Designing a minibinder against diphthine--ammonia ligase

This site on diphthine--ammonia ligase poses a problem of mixed chemistry. Aromatic rings and aliphatic side chains lie among charged and polar groups, so a binder has to cover the greasy surfaces without stranding a charge away from water. Here a helical minibinder of 64 residues is varied one step at a time.

Target sequence: MSLAGVPALASWSGGKDSCLALWRAVRAGVKPVALLTMLDEGGERSRSHGVRPEVLALQAEALGLPQRLGRASWSGYREVFVAQLRAAAADGCQAAVFGDIDLDAHREWEEQVCAEAGLQAILPLWQEARAELAREFVAAGFVARIVMVNTKLIDEKWLGRVFDAALIDEMLAEGVDPCGEAGEFHTLVVDGPLFNKPLSLRDGDVAKLGEYRALDLLPA

Starting binder: MMTRNERIKEAIEQAIEAHDRGDDEEAIEILVDNGADAVLIDYIFWKLEHDLEALERLAESFAR

Predicted starting complex, target first:
């Protein structure tokens, strides 16, 4: 079934995988209608990557897309997510795009919540080779920074690095998954083919968040 | 030193035990502390209530 012209939400972390998934979907003819991001209950940071909603708003502006935000506790996450999908479906949306690569639990969950809202789940990166996806992201001209590392999984030396071909080579040489799909690290995309302009950001503090170390990026 | 997959598998087992004691707050904390995201946490709790065999298969997938 062709995806050409299909209006879709993009599940949006602000990182490289959700961004690459959106780009592949757009190239296949999908019409993105909004970016959907889930925040913590207080609305202060995104659930997936700990990103400030004001930074995500800069990405939405640069992409020329409306931003949709859901606020949820851990236990209320599904209900809020489904409500967002149903609201989009009522506005004519037919699909949602997700950046997941190979964790079956994520795919099953996404397919289920989309089905509950009458939407098709689209996973453009599903079961692709992780190193190849990371290289495609860079080769396409996207620019990203590593903004969070899980220090129980990888060295914090990666924090703040530009996600480029050299970084991918260094990660592979050390046995690190350059996609960070298991949560080893997270990225923030600041420029690329879908962006009307690069984000204007400044570095804030490095924070300790349990086992994570996060570089706070702020509007300039 | 435990691998990431060993940590997740053990966290699922510990979350099941906490849930059986009626302590879902502890179960969530265990999963969060070991790197589970909100989707995985919701998936785990859904399977705890509906399909323990599927949850055991999920835990075993992290042993590979």
């Amino acid at each position: 079934m062709s995806l050409a012209g299909v209006p879709a939400l993009a599940s949006w972390s602000g990182g490289k995988d959700s961004c690459l998934a959106l780009w592949r979907a757009v190239r296949a003819g999908v019409k993105p209608v909004a970016l959907l991001t889930m925040l913590d209950e207080g609305g202060e940071r995104s659930r997936s990557h700990g990103v400030r909603p004001e930074v995500l708003a800069l990405q939405a502006e640069a992409l020329g897309l409306p931003q949709r935000l859901g606020r949820a506790s851990w236990s209320g996450y599904r209900e809020v997510f489904v409500a967002q999908l149903r609201a989009a479906a009522a506005d004519g949306c037919q699909a949602a795009v997700f950046g997941d690569i190979d964790l079956d639990a994520h795919r099953e969950w996404e397919e289920q919540v989309c089905a509950e809202a009458g939407l098709q789940a689209i996973l453009p990166l599903w079961q692709e080779a992780r190193a190849e996806l990371a290289r495609e992201f860079v080769a396409a001209g996207f620019v990203a920074r590593i903004v969070m590392v899980n220090t129980k999984l990888i060295d914090e030396k990666w924090l703040g690095r530009v996600f480029d071909a050299a970084l991918i080579d260094e990660m592979l040489a050390e046995g690190v998954d350059p996609c960070g799909e298991a949560g080893e690290f997270h990225t923030l995309v600041v420029d690329g083919p879908l962006f009307n302009k690069p984000l204007s950001l400044r570095d804030g503090d490095v924070a300790k968040l349990g086992e994570y170390r996060a570089l706070d990026l702020l509007p300039a | 030193m435990m691998t990431r997959n060993e940590r997740i598998k053990e966290a699922i087992e510990q979350a099941i035990e906490a849930h059986d004691r009626g302590d879902d707050e502890e179960a969530i904390e265990i999963l969060v502390d070991n790197g589970a995201d909100a989707v995985l946490i919701d998936y785990i709790f859904w399977k705890l209530e509906h399909d323990l065999e599927a949850l055991e298969r999920l835990a075993e997938s992290f042993a590979r």

All structures and outcomes described here are computed, from predictions assessed at the interface, and none is measured. Each step makes substitutions in the best binder so far, called the incumbent, and is compared with it.

1. Binder Ala38, in helix 3, rests against the target's Trp74 and Tyr77. What comes of changing alanine 38 to proline? Result: Predicted binding is about the same, and the starting design remains the incumbent. The binder shifts, and proline reaches target Arg47 and Ser48 as well as both rings. Binder Val39 loses target Tyr77, which may offset the gain.

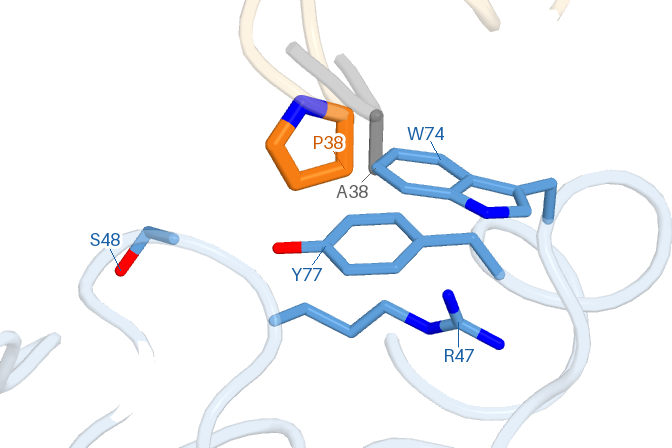
Alanine 38 to proline, with the old side chain in gray, the new one in orange, and target Arg47, Ser48, Trp74 and Tyr77 in blue. Each close-up shows one of several predicted models, with close polar atoms joined by dashes; the text follows the consensus of the predictions, so the two can differ.

2. In helix 2, binder Val32 also lies against target Trp74. How does the design fare on changing valine 32 to tyrosine? Result: The substitution is expected to help and is carried forward. Tyrosine touches both Trp74 and Tyr212 of the target, and in the shifted pose binder Asp33 gains a backbone hydrogen bond to target Asn150. The larger ring probably helps by spanning two aromatic surfaces.

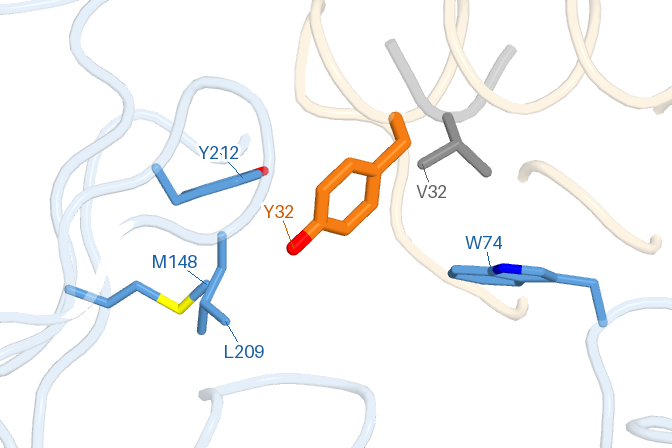
Valine 32 to tyrosine, with target Trp74, Met148, Leu209 and Tyr212.

3. In binder helix 3, Val39 meets target His106 and Trp109, while Leu40 meets target Leu103. What follows from changing valine 39 to phenylalanine and leucine 40 to tryptophan? Result: The pair is predicted to diminish binding greatly, and the incumbent stays. The binder can no longer be placed reliably on the target. Crowding is a plausible cause, though either ring could be responsible.

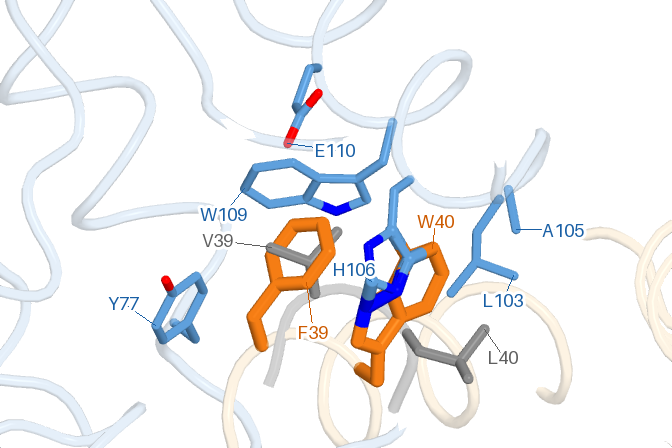
Valine 39 to phenylalanine and leucine 40 to tryptophan, with target Tyr77, Leu103, His106 and Trp109.

4. Binder Ile8 in helix 1 only grazes target Ala182, and Ala59 in binder helix 4 has no lasting target contact. What about changing isoleucine 8 to tryptophan and alanine 59 to valine? Result: Together they are predicted to boost binding, and both enter the incumbent. Tryptophan settles against Ala182, while valine stays clear of the target. The added packing may explain the gain, but neither substitution is tested alone.

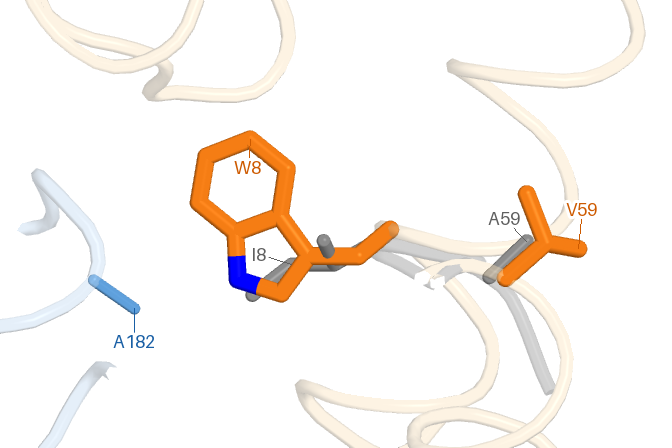
Isoleucine 8 to tryptophan and alanine 59 to valine, with target Ala182.

5. Binder Ile41, in helix 3, leans on target Trp74. Does changing isoleucine 41 to leucine matter? Result: It is expected to hurt, so isoleucine stays. Leucine still touches Trp74, but binder Arg4 and Trp8 lose target Ala182, and binder Leu40 loses target Leu103. Moving one branch of a side chain seems to alter how distant parts of the binder sit.

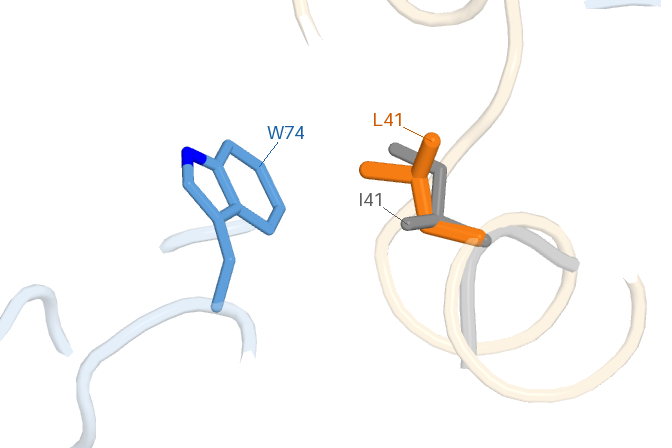
Isoleucine 41 to leucine, with target Trp74.

6. Further along helix 3, binder Tyr43 contacts target Ala105, Glu108 and Trp109, with a hydrogen bond to Glu108. What happens on changing tyrosine 43 to tryptophan? Result: Predicted binding holds level, and tyrosine is retained. Tryptophan makes the same contacts, presumably because it too combines a flat ring with a hydrogen bond donor.

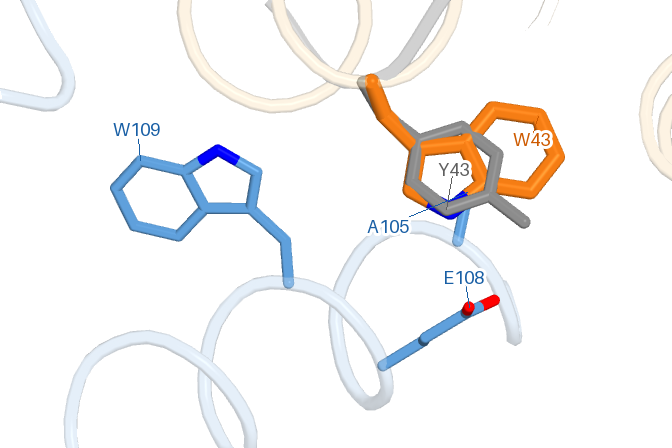
Tyrosine 43 to tryptophan, with target Ala105, Glu108 and Trp109.

7. Binder Gly35, in the loop between helices 2 and 3, brushes target Asn150, Leu153, Ala182, Gly183 and Tyr212. What is the effect of changing glycine 35 to valine? Result: This step is predicted to diminish binding and is set aside. Valine finds no stable partner, binder Tyr32 loses target Tyr212, and binder Asp33 loses its bond to Asn150. The loop may need glycine's small size or backbone freedom.

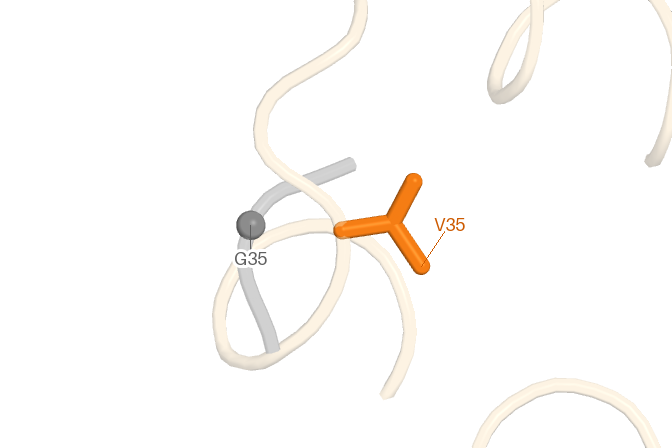
Glycine 35 to valine, with the old binder laid onto the new pose and no target residue near enough to draw.

8. Binder Ile41 touches target Trp74, and its neighbor Asp42 lies against target Arg78 and hydrogen bonds to target Trp109. What of changing isoleucine 41 to valine and aspartate 42 to alanine? Result: The pair is expected to hurt, and neither is kept. Valine still meets Trp74, while alanine touches target Tyr77 and Trp109 but cannot make the hydrogen bond. That loss may contribute, as may the smaller side chain at 41.

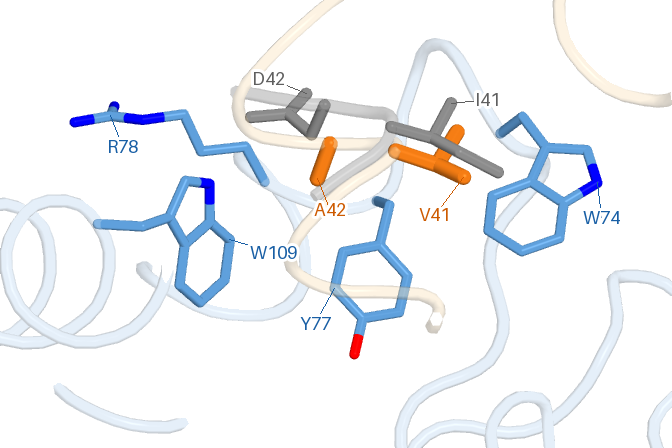
Isoleucine 41 to valine and aspartate 42 to alanine, with target Trp74, Tyr77, Arg78 and Trp109.

9. Binder Tyr32 and Ile41 share target Trp74, and the tyrosine also reaches target Tyr212. How does the site respond to changing tyrosine 32 to lysine and isoleucine 41 to glutamate? Result: These substitutions are expected to hurt badly, and the incumbent stands. No dependable pose emerges. Two charged groups are probably poor cover for a tryptophan ring, though their separate effects are unknown.

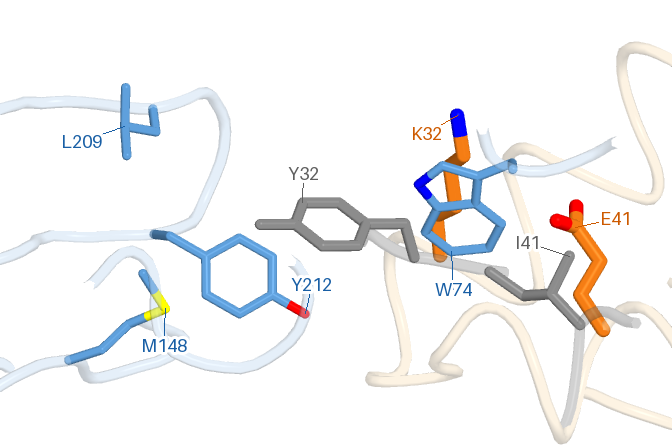
Tyrosine 32 to lysine and isoleucine 41 to glutamate, with target Trp74, Met148, Leu209 and Tyr212.

10. Binder Trp8 rests on target Ala182, and binder Tyr32 spans target Trp74 and Tyr212. What if a step changes tryptophan 8 to phenylalanine and tyrosine 32 to phenylalanine? Result: Little difference is predicted, so the incumbent is unchanged. Binder Phe8 only skims Ala182, and Phe32 keeps Tyr212 but loses Trp74. This suggests that the hydroxyl at 32 is dispensable, and that the ring need not touch both partners.

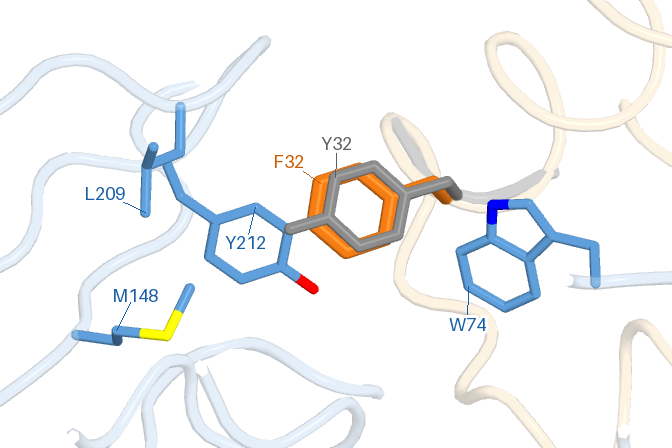
Tyrosine 32 to phenylalanine, with target Trp74, Met148, Leu209 and Tyr212.

11. Binder Gly35 lightly touches the patch around target Asn150 and Tyr212, while binder Asp42 engages target Arg78 and Trp109. What comes of changing glycine 35 to tyrosine and aspartate 42 to serine? Result: The combination is predicted to diminish binding sharply and is dropped. The new tyrosine contacts Asn150 and Tyr212, but binder Asp33 and Tyr32 lose their hold on those residues. Serine keeps the bond to Trp109 and loses Arg78. The loop disturbance resembles step 7, although serine may share the blame.

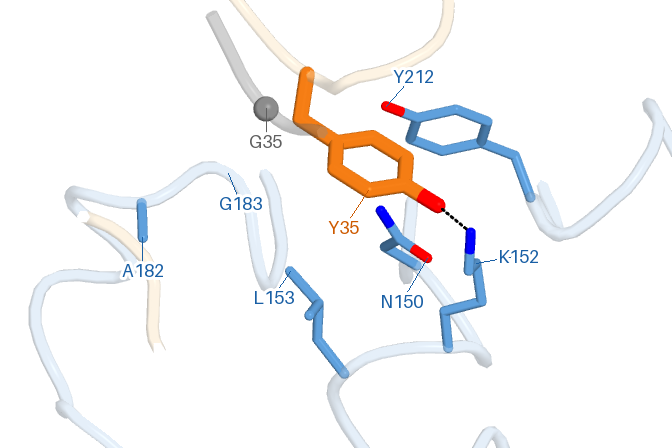
Glycine 35 to tyrosine, with target Asn150, Lys152, Leu153, Ala182, Gly183 and Tyr212.

12. The binder's loop residue Asp37 touches and hydrogen bonds to target His106, close to the like charge of target Asp100. Does changing aspartate 37 to asparagine make a difference? Result: The predicted effect is neutral, and aspartate stays. Asparagine keeps the His106 contacts without the charge, while binder Trp46 replaces binder Asp42 against target Arg78. The apparent repulsion may cost little.

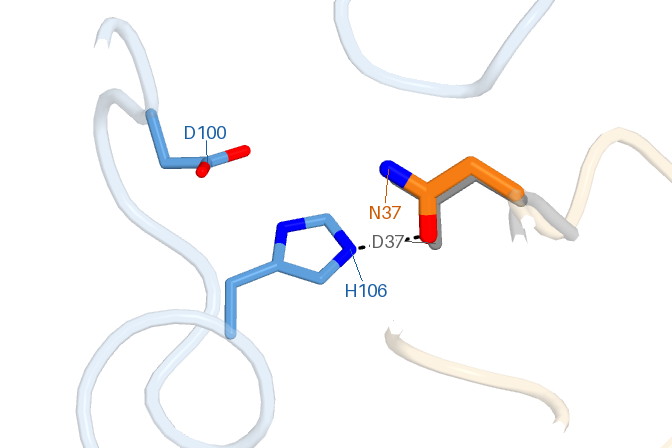
Aspartate 37 to asparagine, with target Asp100 and His106.

13. Binder Gly35 sits just within reach of target Asn150, Leu153, Ala182, Gly183 and Tyr212. What about changing glycine 35 to leucine? Result: Leucine is expected to hurt greatly, and glycine remains. The new side chain makes no lasting target contact and the binder shifts, its Arg7 losing target Leu153 and its Trp8 losing target Ala182. As with valine, the loop seems unable to take a side chain and stay seated.

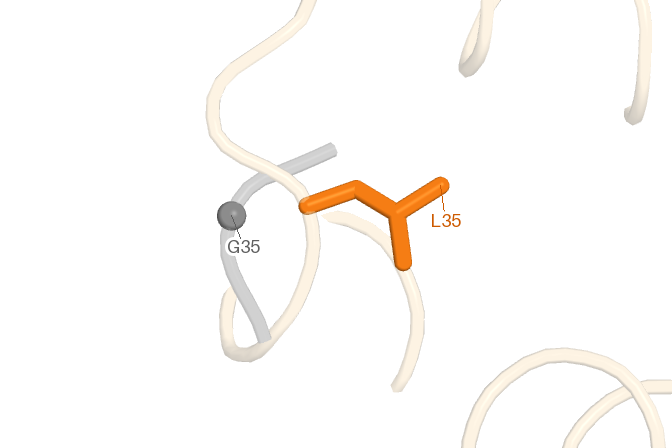
Glycine 35 to leucine, with the old binder laid onto the new pose and no target residue near enough to draw.

14. Binder Asp33, in helix 2, makes a backbone hydrogen bond to target Asn150. It also lies against target Glu211 and bonds to its backbone, despite their like charges. What follows from changing aspartate 33 to arginine? Result: Predicted binding is much the same, and the incumbent holds. Arginine keeps the Asn150 bond and still touches Glu211. Relief from repulsion may be balanced by losing the hydrogen bond to Glu211.

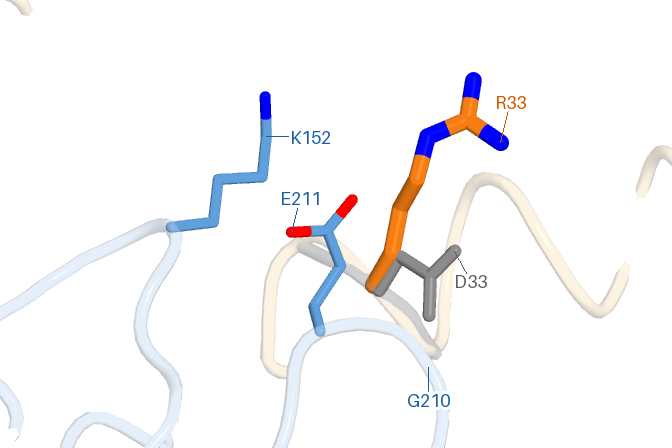
Aspartate 33 to arginine, with target Lys152, Gly210 and Glu211.

15. Binder Arg7 in helix 1 lies against target Leu153, and binder Asp37 bonds to target His106. How does the design fare on changing arginine 7 to valine and aspartate 37 to leucine? Result: The step is predicted to diminish binding by a wide margin and is discarded. Valine keeps Leu153, but leucine leaves His106 for target Ser48. Since asparagine is tolerated at 37, the lost hydrogen bond is a likely cause, though position 7 may contribute.

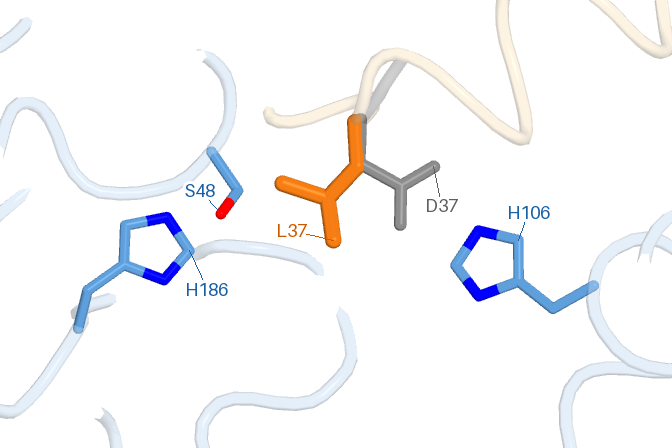
Aspartate 37 to leucine, with target Ser48, His106 and His186.

16. Binder Ala38 meets target Trp74 and Tyr77, and binder Asp42 meets target Arg78 and Trp109. What happens on changing alanine 38 to isoleucine and aspartate 42 to leucine? Result: The pair is expected to hurt and is not adopted. Isoleucine adds target Arg47, and leucine touches all three rings but gives up Arg78 and the hydrogen bond to Trp109. Binder Tyr32 also loses Trp74. The extra greasy contact apparently does not repay what it displaces.

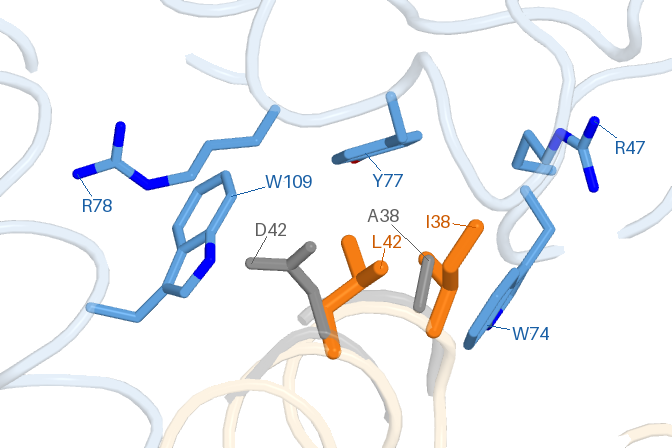
Alanine 38 to isoleucine and aspartate 42 to leucine, with target Arg47, Trp74, Tyr77, Arg78 and Trp109.

17. Neither Asn5 in binder helix 1 nor Ala27 in binder helix 2 makes a lasting target contact. What is the effect of changing asparagine 5 to glutamate and alanine 27 to valine? Result: The pair is predicted to boost binding and joins the incumbent. Neither new residue engages the target. Elsewhere, binder Tyr32 gains a backbone hydrogen bond to target Tyr212, and binder Val39 regains target Tyr77. Binder Trp8, Tyr43 and Lys47 lose contacts with target Ala182, Trp109 and Glu108, respectively. These mixed changes do not clearly explain the gain.

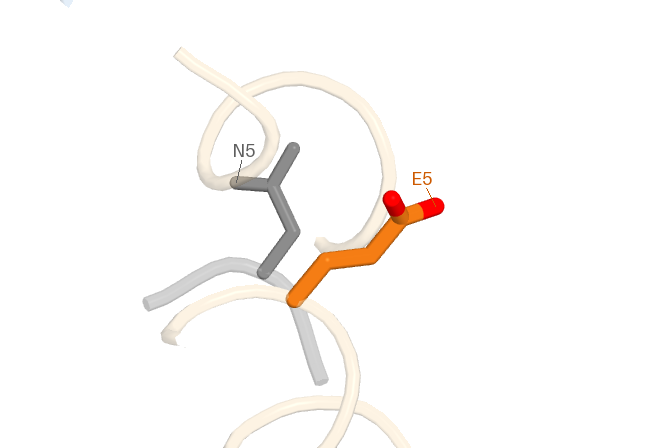
Asparagine 5 to glutamate, with no target residue near enough to draw.

18. Binder Ala38 still rests on target Trp74 and Tyr77. What comes of changing alanine 38 to methionine? Result: No appreciable change in binding is predicted, and alanine stays. Methionine adds target Arg47, and binder Arg4 gains a salt bridge to target Asp177. As with proline, binder Val39 loses Tyr77, so gains and losses may cancel.

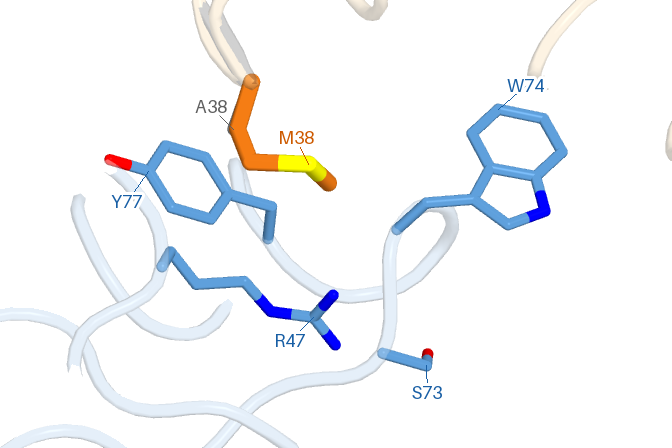
Alanine 38 to methionine, with target Arg47, Ser73, Trp74 and Tyr77.

The best design overall is the incumbent from step 17, which is predicted to bind far better than the start. It differs from the start by Glu5, Trp8, Val27, Tyr32 and Val59.

Final binder: MMTREERWKEAIEQAIEAHDRGDDEEVIEILYDNGADAVLIDYIFWKLEHDLEALERLVESFAR

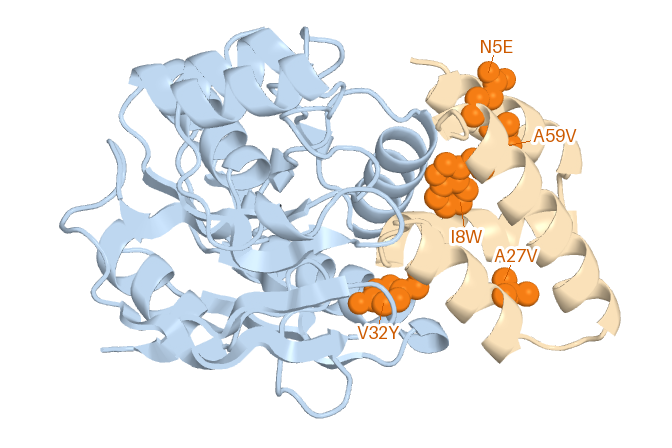
The whole final complex, with the target in pale blue, the binder in pale orange and side chains that differ from the start as orange spheres.

The predictions favor a binder that covers the target's aromatic residues with well-fitted, uncharged side chains. Binder Ile28, Tyr32, Ala38 and Ile41 gather around target Trp74. Position 32 does best with an aromatic ring that reaches target Tyr212, and position 41 prefers isoleucine even to leucine. Alanine suffices at 38, and Val39 fits among target Tyr77, His106 and Trp109.

Beside this packing, the predictions favor hydrogen bonding groups: aspartate or asparagine at binder position 37 for target His106, and tyrosine or tryptophan at 43 for target Glu108. Aspartate at 42, facing target Arg78 and Trp109, appears worth keeping, although it is only ever replaced alongside another substitution. They favor glycine at 35 over every replacement tried. The changes they disfavor most strongly are a bulky side chain at that loop position, paired charges at 32 and 41, paired large rings at 39 and 40, and nonpolar residues at 7 and 37 together.